# Substitutions in a minibinder against an archaeal lipoate–protein ligase

The starting design was an 88-residue minibinder that could not be placed reliably on its target, an archaeal lipoate–protein ligase. All structures and binding outcomes described here were computed, with no affinity measurements behind them.

Target sequence: MYPENGILKGEMKVAGGKLIKCRMTVRTGIIVNIKLSGDFFMHPEEKIDELEEKLAGCPLDEKHLRNICSPFFEGVELIGATPEDFIAVMLKANRRDN

Starting design: NPPLRQNPSLDRLLAAFDVMQRLGASAEFLASLEERFRRRMRRLIRKGELTEENIRRIRRNPLARRAYESFMRDYLNGEDQEDYDDDQ

Structure prediction before any mutation:
Amino acid sequence: MYPENGILKGEMKVAGGKLIKCRMTVRTGIIVNIKLSGDFFMHPEEKIDELEEKLAGCPLDEKHLRNICSPFFEGVELIGATPEDFIAVMLKANRRDN
Amino acid sequence: NPPLRQNPSLDRLLAAFDVMQRLGASAEFLASLEERFRRRMRRLIRKGELTEENIRRIRRNPLARRAYESFMRDYLNGEDQEDYDDDQ
């Protein structure tokens, strides 16, 4: 079942820490908007706004997510998480097995 | 107040202080790190989770120790103005 106005939430435990979370509105496999949060430290902090903006309109699949995330994270200091962690948490949100 | 996007645990903050110690990061990076550290400290105190072990971990890093001592001085004097936190 595909939600028309589905709010999808994903969370993933990072090693030695707490959770990384995402909350997104998805329509027909496309991210309408997304909020990322959790147990990480990112600098500059405002870069997370930029990431969330780049993800809006992105098909919710590994290929498209990786195309945005991998180069994006080369421009930030990121501690406690990896680009793969963010990709994984978003893909996990697309599953209904929680 | 903008919504919290990053909510680093003590472990992540200490790791960030370690990176700073080794790399000599910018004043902006340090200021951001100290702001998040103060928020985490308030939460730890509120939840009764500021243990002797955690204090020992903080004191192991000179930059984290300085931030801790500054925070505690302000906290004990009632000078801490930031108490906004969405953690329930």

Target residues are always identified as such; all others belong to the binder.

## 1. Arg12→Thr/Phe29→Val

In the modelled complex, Arg12→Thr/Phe29→Val bound far more favorably than the starting design. A defined pose emerged: Thr12, in helix 1, lay against target Lys18 and Phe40 and hydrogen-bonded to target Asp39, while Val29, in helix 2, met target His43. Smaller side chains may have let the helices settle, although neither substitution was tested alone. Both were carried forward.

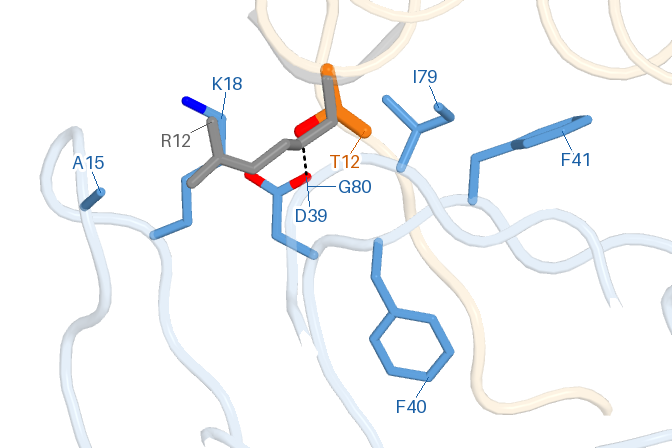
Arg12→Thr near target Lys18, Asp39 and Phe40, with the old side chain gray, the new one orange and target residues blue. Dashes in these pictures mark polar contacts in a single prediction; only those that persist from model to model count as bonds in the text.

## 2. Leu4→Phe/Glu28→His

Following Leu4→Phe/Glu28→His, the binder was predicted to bind about as tightly as the best design so far. In the N-terminal loop, Leu4 had lacked a stable contact, and Phe4 only grazed target Ser37. Either residue at position 28, in helix 2, merely brushed target His43. Both positions appeared peripheral, and neither substitution was kept.

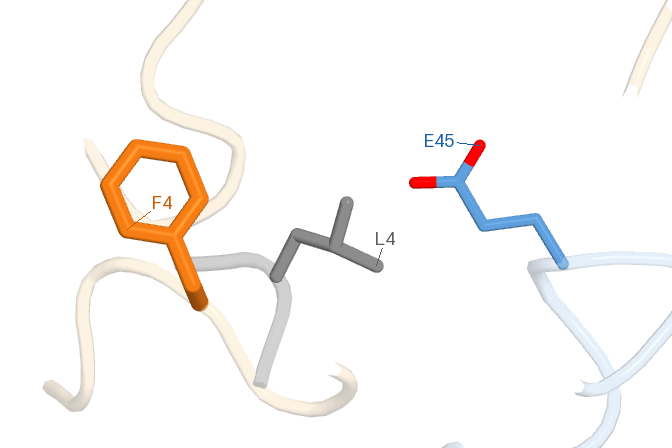
Leu4→Phe, shown with target Glu45.

## 3. Pro2→Glu

Versus the best design so far, Pro2→Glu was predicted to be about an equally good binder. Neither side chain at this loop position engaged the target steadily, so the added charge apparently found no partner. Pro2 was retained.

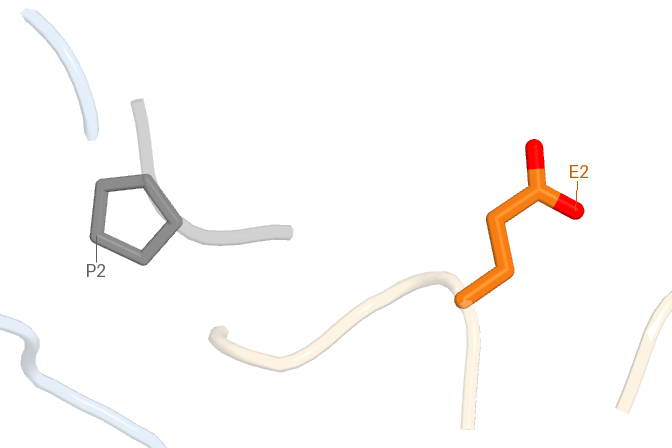
Pro2→Glu, with the earlier binder superposed on the new pose and no target residue near enough to draw.

## 4. Leu33→Val

Once Leu33→Val was introduced, the computed interaction persisted essentially unaltered. Both side chains rested on target Phe41 from helix 2, suggesting that a shorter aliphatic group could still cover the ring. Leu33 was retained.

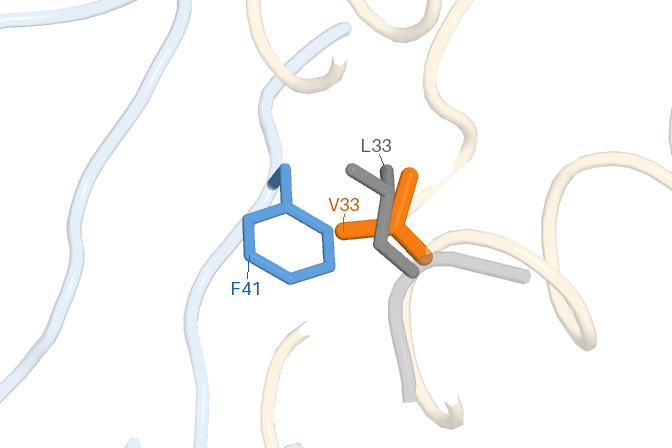
Leu33→Val beside target Phe41.

## 5. Leu4→Arg/Pro8→Arg

Leu4→Arg/Pro8→Arg was expected to weaken the complex greatly. Arg4 gave a previously idle loop position salt bridges to target Asp49 and Glu52, but approached the like charge of target Lys35. Pro8 had lightly touched target Asp39 and Phe40, whereas Arg8 paired with target Glu45.

Meanwhile, Arg5 lost its backbone hydrogen bond to target Gly38, and Arg36 lost its contacts with target Phe41 and Met42. The new salt bridges may have come at the cost of the loop's fit. The candidate was discarded.

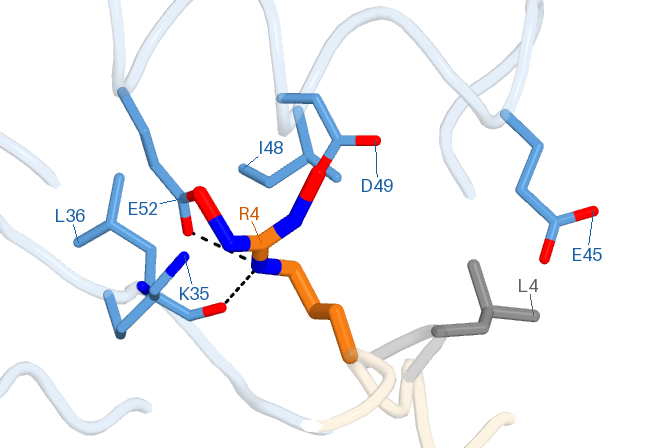
Leu4→Arg near target Lys35, Asp49 and Glu52.

## 6. Pro8→Arg/Ser9→His

In the modelled complex, Pro8→Arg/Ser9→His bound far less favorably than the best design so far. Ser9 had hydrogen-bonded to target Asp39 through both backbone and side chain, next to the conformationally restricted Pro8. Losing the hydroxyl, the rigidity or both could have unsettled the loop, but the candidate's placement was too uncertain to assign contacts. It was not kept.

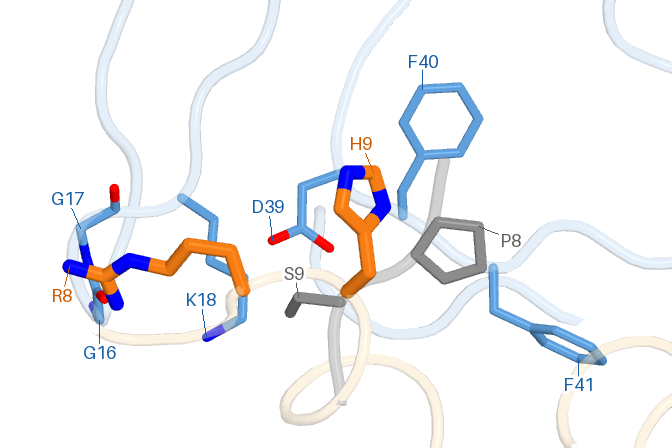
Pro8→Arg/Ser9→His, superposed on the earlier design's pose near target Lys18, Asp39 and Phe40.

## 7. Pro2→Val

Following Pro2→Val, predicted binding was about as tight as before. Valine, like proline and glutamate, made no lasting target contact, consistent with this end of the loop lying outside the interface. Pro2 again stayed.

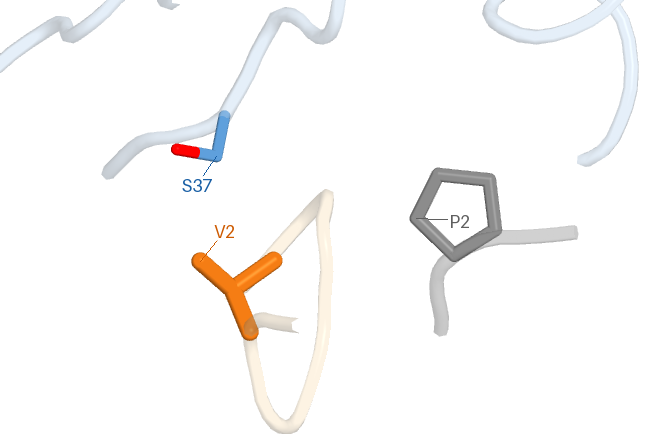
Pro2→Val near target Ser37, with the earlier binder superposed on the new pose.

## 8. Arg36→Trp

Versus the best design so far, Arg36→Trp was predicted to be the stronger binder. In helix 2, Arg36 had lain against target Phe41 and Glu45 and hydrogen-bonded to the backbone of target Met42. Trp36 preserved the packing and hydrogen-bonded to target Glu45 instead.

Gln6 and Ser32 also closed onto target Phe41, and Arg5 onto target Ile48, although Gln6 and Arg39 lost polar contacts with target Glu45. Fuller packing around the target's aromatic ring plausibly outweighed those losses. Trp36 was carried forward.

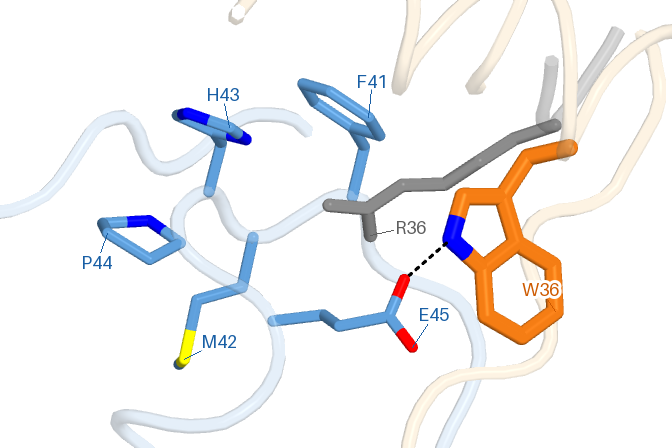
Arg36→Trp near target Phe41, Met42 and Glu45.

## 9. Ala16→Ile/Val29→Trp

Once Ala16→Ile/Val29→Trp was introduced, the computed interaction weakened sharply. Ala16, in helix 1, had sat against target Ile79, and Val29 against target His43 and Glu77. With both enlarged, no reliable pose remained. Crowding was a plausible cause, as the starting design also had an aromatic residue at position 29, but the two effects were not separated. Neither substitution was kept.

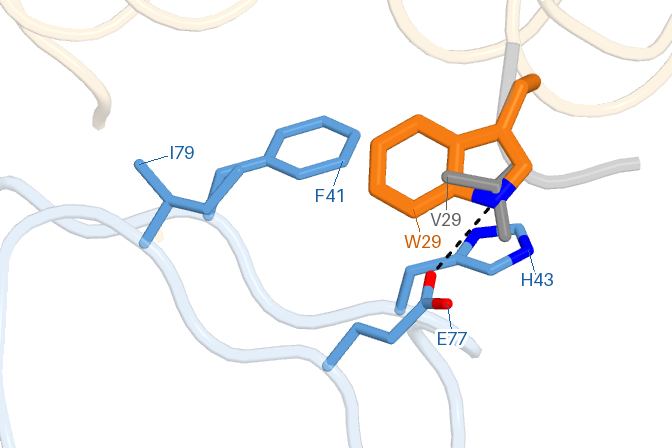
Val29→Trp near target His43, Glu77 and Ile79.

## 10. Ala15→Glu/Leu23→Arg

Ala15→Glu/Leu23→Arg was expected to strengthen the complex. In helix 1, Ala15 had only skimmed target Ile79, and Leu23 had lacked a steady partner. Glu15 formed a salt bridge with target Lys18 and leaned on target Ile79, which Thr12 now also reached. Arg23 paired with target Glu77. Complementary charges probably extended the interface, although their separate contributions were unknown. Both were carried forward.

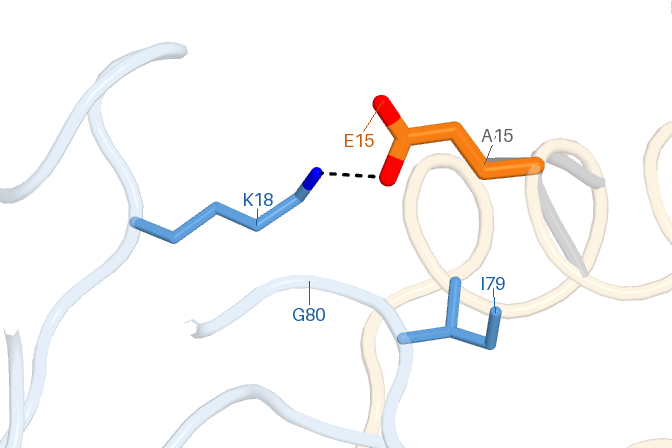
Ala15→Glu near target Lys18, Ile79 and Gly80.

## 11. Trp36→His/Arg43→Glu

In the modelled complex, Trp36→His/Arg43→Glu bound about as favorably as the best design so far. His36 reproduced the packing of tryptophan on target Phe41 and Glu45 and hydrogen-bonded to the latter, which Trp36 no longer did. Position 43, farther along helix 2, made no stable contact with either charge. Neither substitution was adopted.

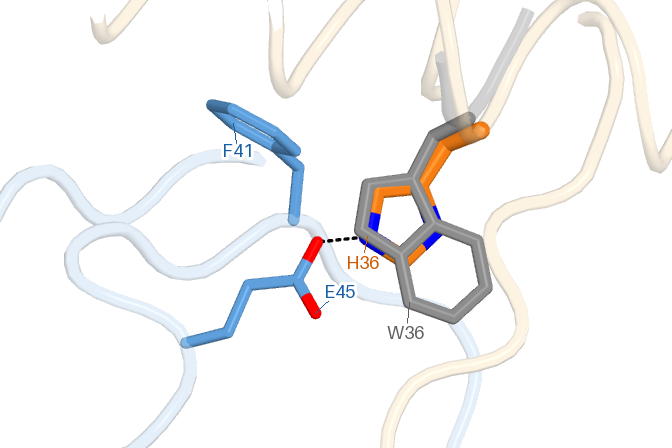
Trp36→His beside target Phe41 and Glu45.

## 12. Trp36→His

Following Trp36→His alone, the binder was predicted to hold the target about as tightly as before. Histidine stayed against target Phe41 and exchanged packing on target Glu45 for a hydrogen bond. A smaller aromatic ring with a polar nitrogen thus seemed sufficient, but Trp36 was retained.

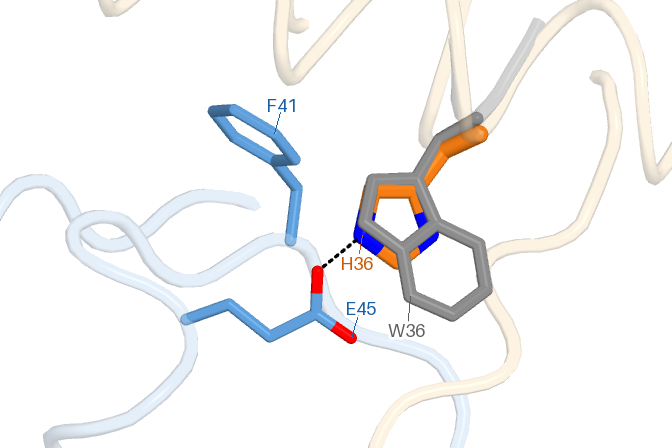
The single Trp36→His substitution, with target Phe41 and Glu45.

## 13. Gln6→Val/Pro8→Gln

Versus the best design so far, Gln6→Val/Pro8→Gln was predicted to be much the weaker binder. In the loop, Gln6 had contacted target Phe40 and Met42 and hydrogen-bonded to the latter's backbone; Val6 reached only target Phe40. Gln8 kept the proline's contact with target Phe40, bonded to its backbone and also met target Phe41.

Thr12 lost target Ile79, however, and Ser32 lost target Phe41. A shorter reach at position 6 or a more flexible loop may have been responsible. The candidate was discarded.

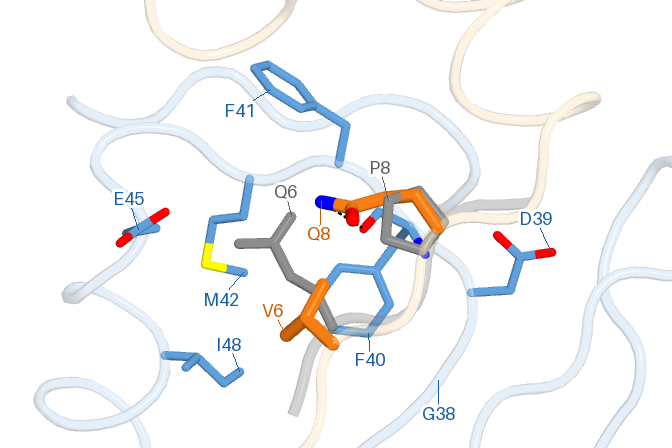
Gln6→Val/Pro8→Gln near target Phe40, Phe41 and Met42.

## 14. Gln6→Ile/Glu28→Asp

Once Gln6→Ile/Glu28→Asp was introduced, the computed interaction remained much the same. Ile6 gave up the hydrogen bond to target Met42 but nestled among target Phe40, Met42, Glu45 and Ile48, so broader packing may have compensated. Asp28, like glutamate, scarcely reached target His43. Neither substitution was kept.

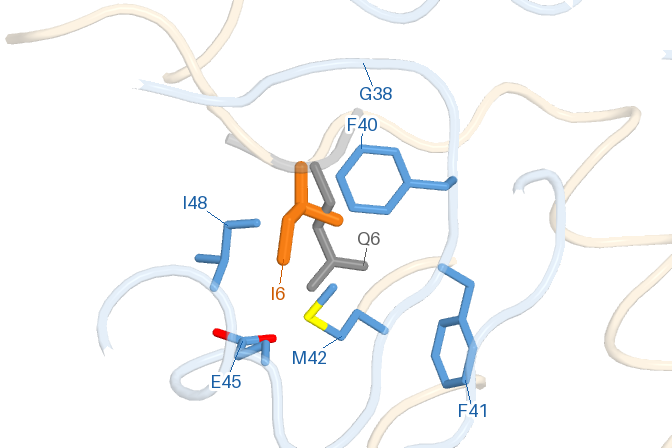
Gln6→Ile among target Phe40, Met42, Glu45 and Ile48.

## 15. Gln6→Trp/Asn7→His

Gln6→Trp/Asn7→His was expected to weaken the complex. Trp6 lay over target Ser37, Gly38 and Asp39, leaving the glutamine's site at target Phe40 and Met42. His7 made only glancing contacts, and the backbone hydrogen bonds from positions 5 and 7 to target Gly38 both disappeared. The bulky indole may have pulled the loop out of register, although His7 could have contributed. The candidate was set aside.

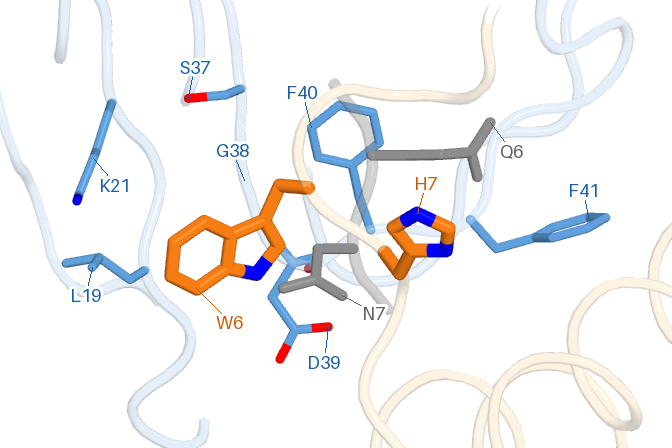
Gln6→Trp/Asn7→His near target Ser37, Gly38 and Asp39.

## 16. Arg5→Phe/Thr12→Asn

In the modelled complex, Arg5→Phe/Thr12→Asn bound far less favorably than the best design so far. Phe5 kept the loop's backbone bond to target Gly38 and contacted target Leu36, Phe40, Met42 and Ile48, but forfeited the arginine's salt bridges to target Asp49 and Glu52. Asn12 added hydrogen bonds to the target backbone yet no longer packed against target Ile79, and Pro8 lost target Phe40. Removal of the charge or of the threonine methyl group could explain the result. Neither substitution was kept.

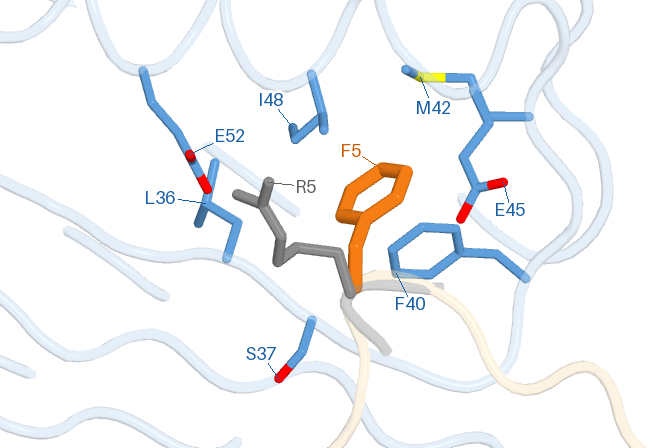
Arg5→Phe near target Leu36, Phe40, Met42, Ile48 and Glu52.

## 17. Leu33→Ile

Following Leu33→Ile, predicted binding was about as tight as for the best design so far. Isoleucine covered target Phe41 as leucine and valine had, suggesting little preference among these aliphatic shapes. Leu33 was retained.

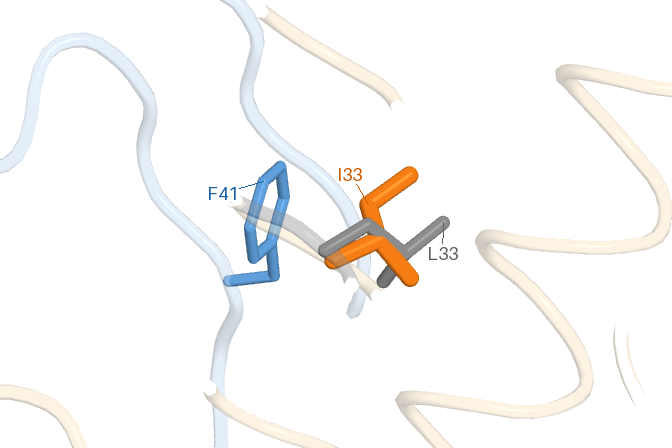
Leu33→Ile beside target Phe41.

## Final design and target preferences

The best design overall was candidate 10, which carried Arg12→Thr/Ala15→Glu/Leu23→Arg/Phe29→Val/Arg36→Trp. It had a confidently modelled interface and was predicted to bind far better than the starting design.

Final sequence: NPPLRQNPSLDTLLEAFDVMQRRGASAEVLASLEEWFRRRMRRLIRKGELTEENIRRIRRNPLARRAYESFMRDYLNGEDQEDYDDDQ

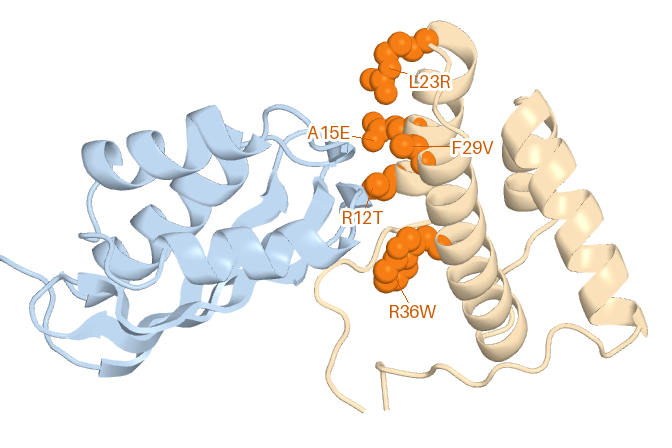
The whole final complex, with the target pale blue, the binder pale orange and side chains that differ from the start as orange spheres.

The predictions favored an N-terminal loop paired with target Gly38 through the backbones of Arg5 and Asn7. Its preferred side chains were a positive charge at position 5 for target Asp49 and Glu52, glutamine or isoleucine at 6 for target Phe40 and Met42, proline at 8, and a small hydrogen-bond donor at 9 for target Asp39.

In helix 1, they favored threonine at 12 against target Asp39 and Phe40, compact nonpolar residues at 16 and 19 over target Ile79, an acid at 15 for target Lys18, and a base at 23 for target Glu77. In helix 2, they favored a small hydrophobic residue at 29 beside target His43, with Ser32, an aliphatic residue at 33 and tryptophan or histidine at 36 surrounding target Phe41. Positions 2, 28 and 43 tolerated the substitutions tried.

The predictions argued against replacing Pro8, adding bulk at 16 and 29, placing a large aromatic residue at 6, or giving up Arg5 and Thr12, although each caution rested on paired substitutions. Extra salt bridges or hydrogen bonds did not ensure better predicted binding when the loop's existing contacts were disturbed.